# A minibinder against UPF0147 protein AYL30_000140, side chain by side chain

Our target was the UPF0147 protein AYL30_000140 from the TACK group, or possibly one domain of it: MSRRKRKIEEYERNIAQAMEILQAISEDTTTPRNIRRAAKNAMDSLQDQSLSHAVRAANAIGILDEISQDPNMPPYTRTRVWNVVSVLENIKD

We started from this 91-residue minibinder: MPTPAHLLLAEVVKLGLKELKKVFGKPGKKEQRALFRALNKAVNAAFDKDGKPILEKEDELEASVEAYLKANGMNADKVLKRIREFFKEAQ

Folding the sequences together gives this model.
């Protein structure tokens, strides 16, 4: 398997991992509605096939960084959001 | 559903953010995420693939967290106390 193919597969695995975490946040009714909405918006960004993996990740990170500063963000949810950011930060052009 | 590792991480990050605020007053997103990354790496190294605490790793976890916090001007006492309590309960 070529080095470029391995990189693309790694990015797809990272996006899939991020999608799983974000889906769990978006479905958790104990999480405030605005935070669930931000998780869904980040998921939409990650699924935009018209964009490169790096642009999808950067857009999702922007949404998540903004919501991570919400004073109503539960500590548990904040660490999950930051876990998603950490996974997505590895995706580069 | 939160794992024991994630519960400990959330608690130590919460405490670490309080200490970060004492040093920076109003820490930015970059400083907060750097704190999270350091604590996340240290905490996860102390849990196995099934999410169970590795009791033999407690000293290493404490050393890593203390080194990071002190290197950045933060008091480590409350964070280390919470880690010790967690591992005592896990025995």
């Amino acid at each position: 398997m070529s080095r470029r193919k391995r990189k693309i597969e790694e990015y797809e695995r990272n996006i899939a991992q991020a999608m799983e975490i974000l889906q769990a946040i978006s479905e958790d009714t104990t999480t405030p509605r605005n935070i669930r909405r931000a998780a869904k918006n980040a998921m939409d960004s990650l699924q935009d096939q018209s964009l490169s993996h790096a642009v999808r990740a950067a857009n999702a990170i922007g949404i998540l960084d903004e919501i991570s500063q919400d004073p109503n963000m539960p500590p548990y949810t904040r660490t999950r959001v930051w876990n998603v950011v950490s996974v997505l930060e590895n995706i580069k052009d | 559903m939160p794992t024991p590792a994630h519960l400990l991480l959330a608690e130590v990050v919460k405490l670490g953010l309080k200490e970060l605020k004492k040093v920076f007053g109003k820490p930015g997103k970059k400083e907060q995420r750097a704190l999270f990354r350091a604590l996340n790496k240290a905490v996860n190294a102390a849990f196995d693939k099934d999410g169970k605490p590795i009791l033999e790793k407690e000293d290493e976890l404490e050393a890593s967290v203390e080194a990071y916090l002190k290197a950045n001007g933060m008091n480590a006492d409350k964070v280390l106390k919470r880690i010790r309590e967690f591992f005592k309960e896990a025995q």

The site lay on the target's helices. At one end were P75, Y76, R78 and T79, in the middle W82 and N83, and beyond them Q69, V85 and two acids, D65 and E89. The binder laid its first helix across the Y76 end and its second across W82 and the acids.

Every structure and outcome here was predicted by computer, and none was tested in an experiment. Each mutant was built from, and compared with, the best design up to that point, which I'll call the parent.

## The middle of the site and the edge at R78

F36T in the binder was expected to lower affinity for the target sharply. In the parent, F36 reached from helix 2 to lie against the target's T79, W82 and N83. With threonine there, the binder could not be placed reliably, probably because a small polar side chain could not cover the same surface as a ring.

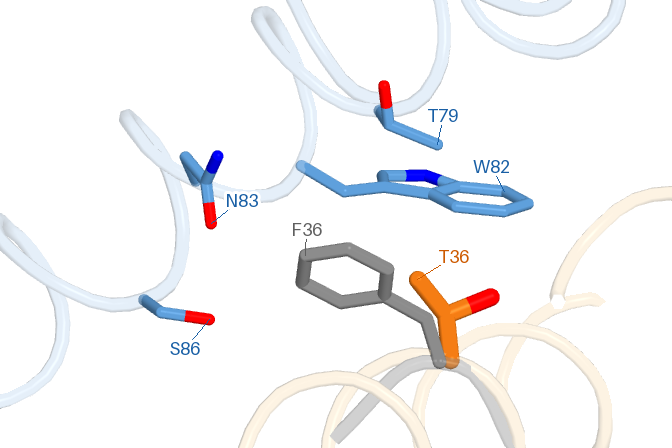
F36T laid onto the parent's pose, with the old side chain gray, the new one orange, and target residues T79, W82, N83 and S86 blue. Throughout, dashed lines are the polar contacts of just the one model drawn; a bond that most other predictions lack is treated as absent in the text.

Binding was evaluated for K14E, which greatly helped predicted binding. The lysine, on helix 1, had only grazed the target's P75. Glutamate settled against that proline and formed a salt bridge with the target's R78. Notice the reversal: a positive charge near an arginine became a negative one, which plausibly explained the gain. This mutant became the parent.

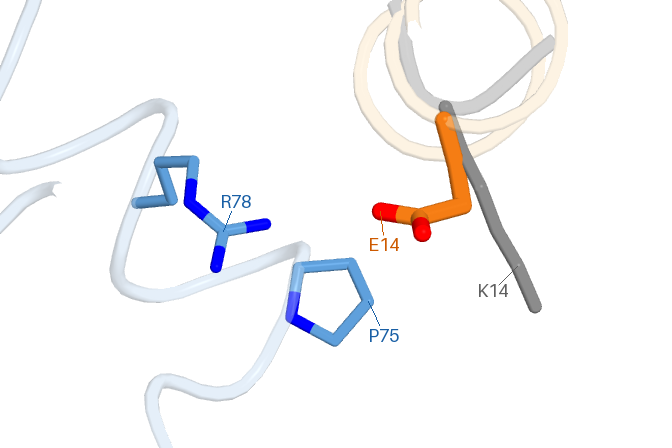
K14E beside the target's P75 and R78.

For predicted binding to the target, F36V was highly detrimental. The ring that had met the target's T79, W82 and N83 was gone, and no dependable complex emerged. Valine has roughly threonine's shape without the hydroxyl, so polarity alone was unlikely to explain the earlier loss.

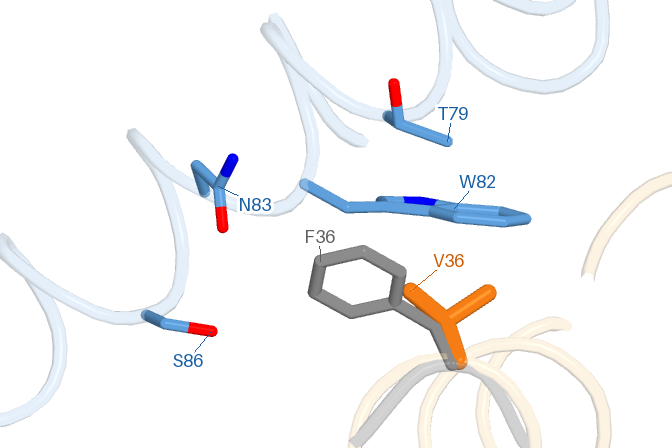
F36V overlaid on the parent's pose, with the target's T79, W82, N83 and S86.

L17F in the binder was expected to weaken affinity severely. L17, on helix 1, had rested against the target's W82, whereas the mutant had no trustworthy placement. You might think an aromatic ring would suit a tryptophan neighbour, but this space may have been too tight for one.

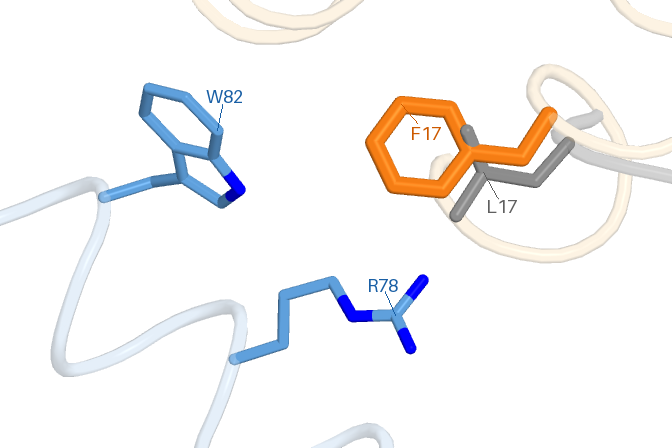
L17F next to the target's R78 and W82.

Binding was evaluated for M1F+E14I, which hurt it badly in the prediction. The binder's M1 had only brushed the target's Y76, while E14 had engaged P75 and R78. The mutant's position was uncertain. Isoleucine cannot form a salt bridge, which made E14I the natural suspect, although neither mutation was tried alone.

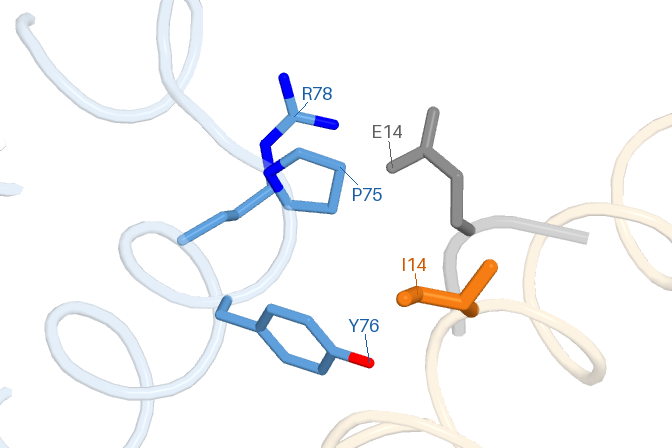
E14I with the target's P75, Y76 and R78.

## Around D65, Q69 and W82

For modelled binding, K29E+F36Y was detrimental. On helix 2, E29 still touched the target's D65 and Q69, as lysine had, but it put a negative charge close to the aspartate. Y36 kept the contacts with the target's T79, W82 and N83 and added a hydrogen bond to the N83 backbone. Repulsion may have outweighed that bond, though the tyrosine could have carried its own cost.

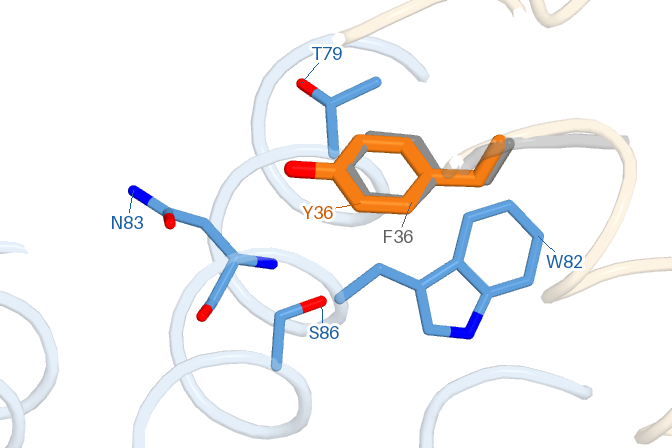
F36Y among the target's T79, W82, N83 and S86.

L17A+Q32F in the binder was expected to reduce affinity greatly. Both original residues had touched the target's W82, and Q32, on helix 2, had also hydrogen-bonded to Q69. No convincing arrangement was found for the mutant. Alanine shortened one side chain and phenylalanine took the amide from the other, and either could have been responsible.

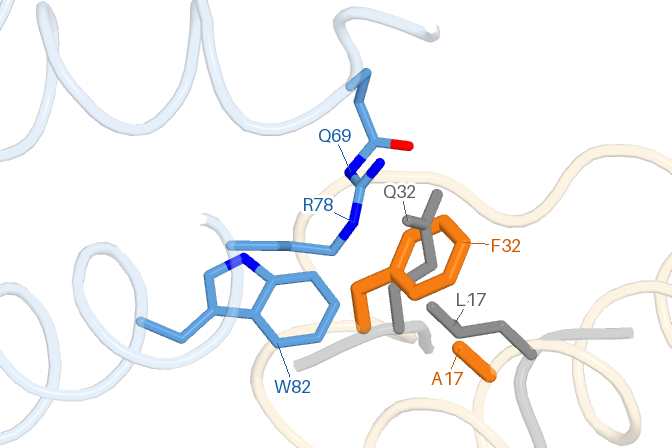
L17A+Q32F around the target's Q69, R78 and W82.

When binding was computed for P2A+Q32T, the pair hurt it severely. P2, in the binder's opening loop, had leaned on the target's Y76, and Q32 had spanned Q69 and W82. Again the complex was too uncertain to read. Threonine can form hydrogen bonds but perhaps lacked glutamine's reach, and losing the proline may have contributed too.

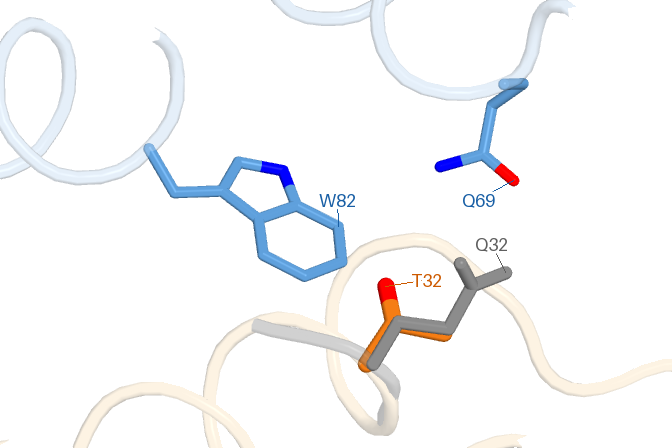
Q32T near the target's Q69 and W82.

For predicted binding, K29V+R37K was beneficial. V29 lay against the target's D65 and Q69, just as the lysine had, and K37, further along helix 2, preserved the arginine's salt bridge to E89. The contacts therefore did not explain the gain, and neither mutation could claim it alone. Both were carried forward, joining K14E in the new parent.

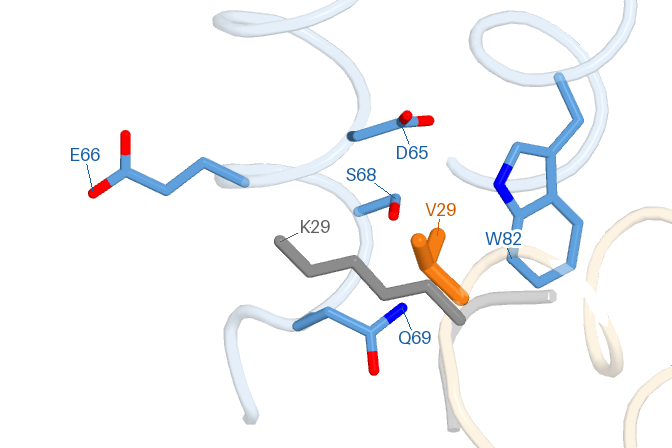
K29V with the target's D65, E66, S68, Q69 and W82.

L17V in the binder was expected to lower affinity for the target. Where leucine had sat against the target's W82, the shorter valine hardly reached it. The binder's V13 picked up a contact with W82, apparently without making up the difference. Together with L17F, this suggested that position 17 needed a particular length and shape as well as a hydrophobic surface.

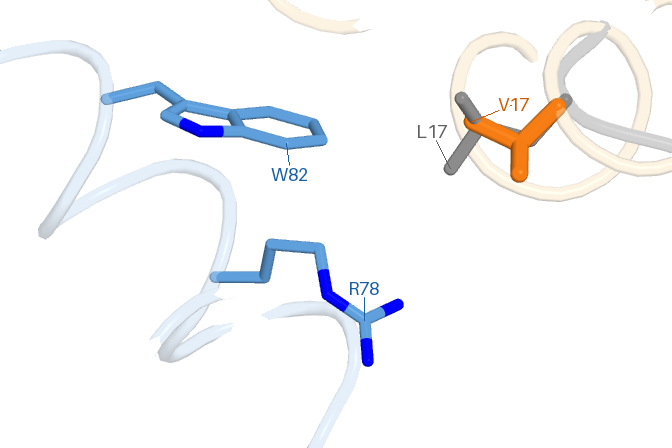
L17V beside the target's R78 and W82.

Binding was evaluated for Q32R, which greatly hurt predicted binding. Arginine still touched the target's Q69 and W82, but the hydrogen bond to Q69 disappeared. Here position 32 changed alone, so we had more direct grounds to infer that glutamine's amide mattered, and that simply being long and polar was not enough.

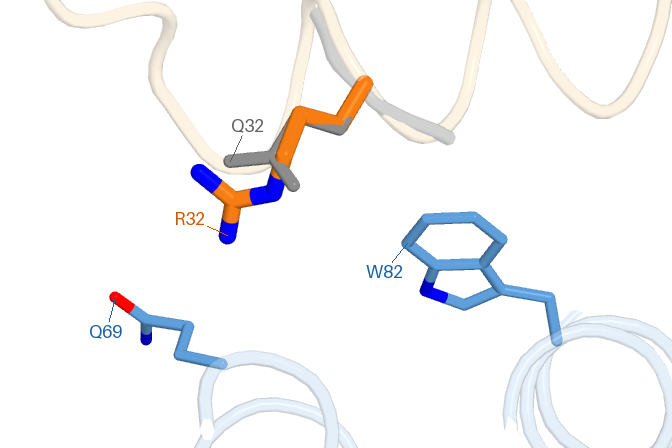
Q32R facing the target's Q69 and W82.

## The first helix and the loops

For modelled binding, A10P+L17Q was strongly detrimental. In this parent, A10 nestled against the target's P75 and L17 against W82, while the mutant could not be positioned with any certainty. Proline lacks the backbone hydrogen that a helix relies on and may have distorted helix 1. Glutamine, meanwhile, put a polar group where a hydrophobic contact had been. The two effects could not be separated.

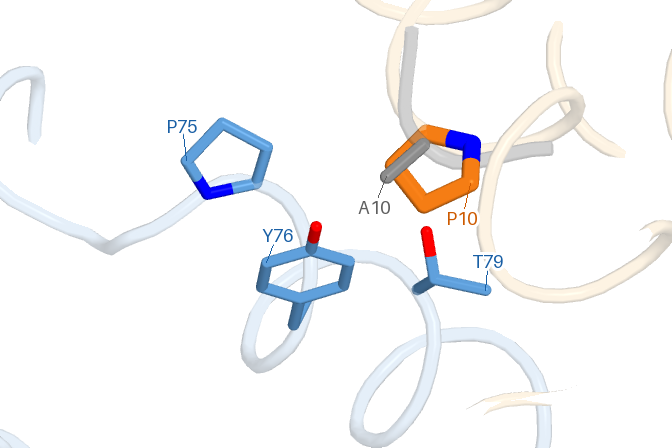
A10P near the target's P75, Y76 and T79.

M1S+G28S in the binder was expected to raise affinity for the target. Both positions lay in loops. M1 had no persistent target contact in this parent, and S1 only skimmed Y76. Position 28 made no lasting contact before or after. An effect on loop shape was conceivable, but the contacts offered no real explanation. This mutant became the parent, with both serines retained.

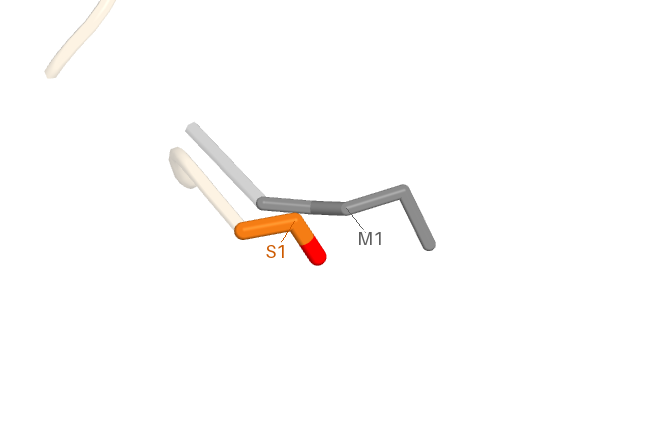
M1S, with no target residue close enough to be drawn.

## The second helix across W82

Binding was evaluated for H6Q+F36W, which neither clearly helped nor hurt in the prediction. Q6, on helix 1, kept histidine's contact with the target's Y76. W36 covered T79, W82 and N83 and extended to S86, but the binder's N40 lost its hydrogen bond to N83. A larger aromatic ring thus seemed acceptable, at least in this pairing, with gains and losses perhaps cancelling. The parent stayed as it was.

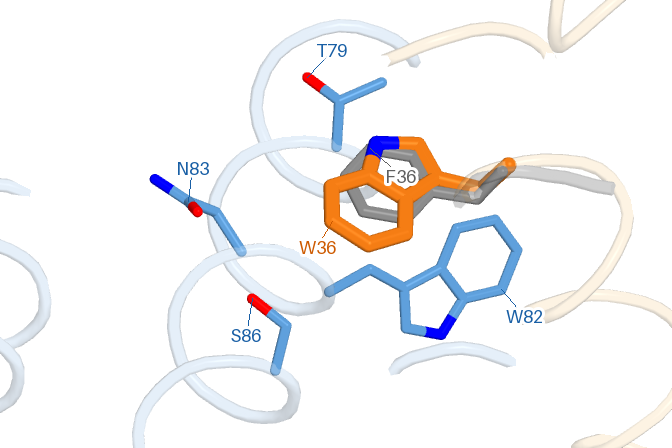
F36W among the target's T79, W82, N83 and S86.

For predicted binding, F36L was very detrimental. With leucine replacing the ring against the target's T79, W82 and N83, no reliable binding mode remained. Since leucine is both hydrophobic and fairly large, the likeliest reading was that this patch called for a broad, flat aromatic face.

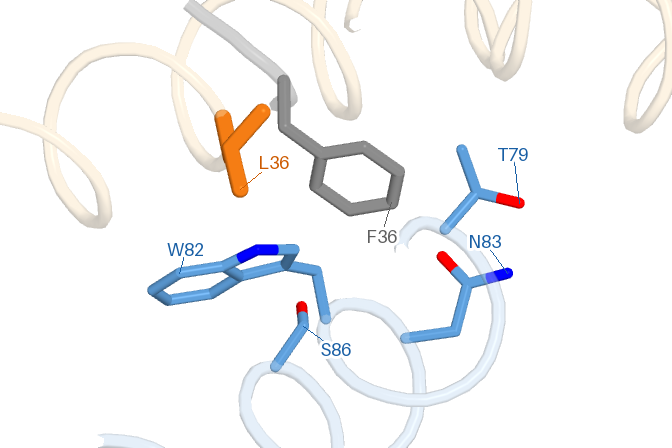
F36L superimposed on the parent's pose, with the target's T79, W82, N83 and S86.

R33S in the binder was expected to cut affinity steeply. R33 had formed salt bridges with both D65 and E89 of the target while lying along W82 and V85. Serine still touched those last two and hydrogen-bonded to the W82 backbone, but both bridges were gone and the binder shifted. Its V13 gained a contact with W82, and its K26 and P27 backbone met Q69, while its P2 and H6 left Y76 and its L9 left T79. The arginine had probably helped hold the whole binder in register.

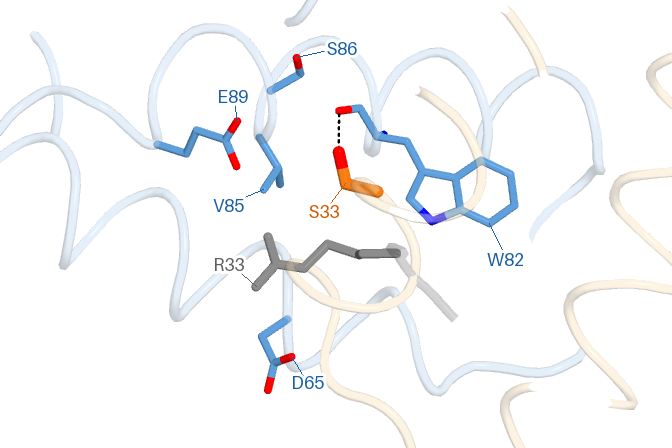
R33S with the target's D65, W82, V85, S86 and E89.

## Around T79

Binding was computed for V13S+Q32M, which hurt it greatly. V13, on helix 1, had rested on the target's T79, and the smaller, polar serine kept no stable contact. M32 touched the target's Q69 but lost glutamine's hydrogen bond to it, along with the W82 contact. The bond from the binder's N40 to N83 went too. With both helices affected, either mutation could have driven the loss.

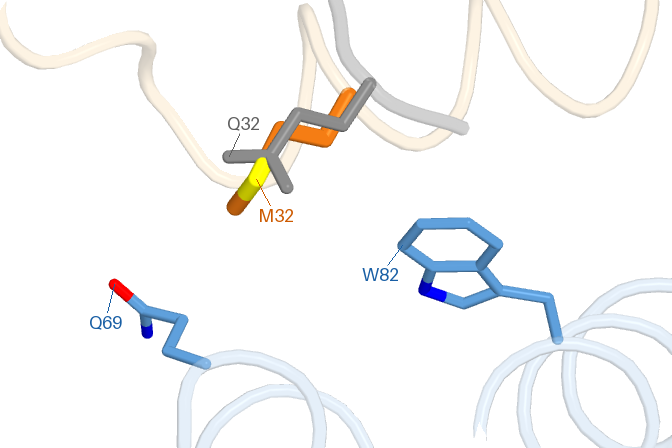
Q32M beside the target's Q69 and W82.

For modelled binding, H6I+A10N was severely detrimental. I6 stayed against the target's Y76, while N10 traded alanine's contact with P75 for a hydrogen bond to T79. Elsewhere, the binder's V13 came away from T79, and its N40 lost the bond to N83. The larger asparagine may have disturbed a close fit, although it was not tried alone.

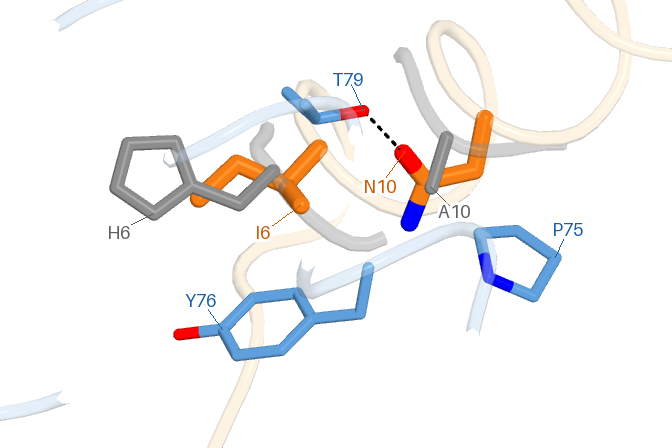
H6I+A10N near the target's P75, Y76 and T79.

## The interface as a whole

The best design of the series carried M1S+K14E+G28S+K29V+R37K. It ranked far above the start in predicted binding, and its interface was modelled with confidence.

Here is its sequence: SPTPAHLLLAEVVELGLKELKKVFGKPSVKEQRALFKALNKAVNAAFDKDGKPILEKEDELEASVEAYLKANGMNADKVLKRIREFFKEAQ

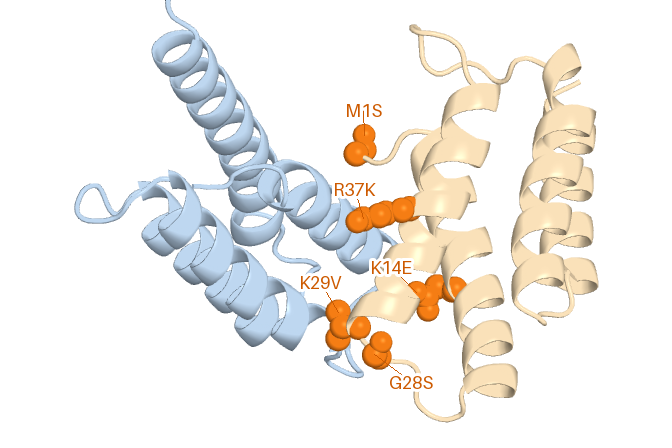
The whole final complex, with the target pale blue, the binder pale orange, and side chains that differ from the start as orange spheres.

So what did this target want from a binder? At the centre, the predictions favored surrounding the target's W82. That meant an aromatic ring at binder position 36, leucine at 17, and a glutamine at 32 that also hydrogen-bonded to Q69. On either side they favored complementary charges: glutamate at binder position 14 for the target's R78, and arginine at 33 for D65 and E89.

The best design also kept a positive residue at 37 facing E89, asparagine at 40 for N83, and compact hydrophobic side chains at 10 and 13 against P75 and T79, though none of these positions was varied alone. Its valine at 29 and its two loop serines likewise arrived only in paired mutations.

The predictions disfavored threonine, valine or leucine at binder position 36, a shorter or bulkier residue at 17, and giving up the amide at 32 or the arginine at 33. More tentatively, they argued against an acid beside the target's D65 and a proline within helix 1. And an added hydrogen bond was no guarantee of better predicted binding when it came with a charge clash or with lost contacts nearby.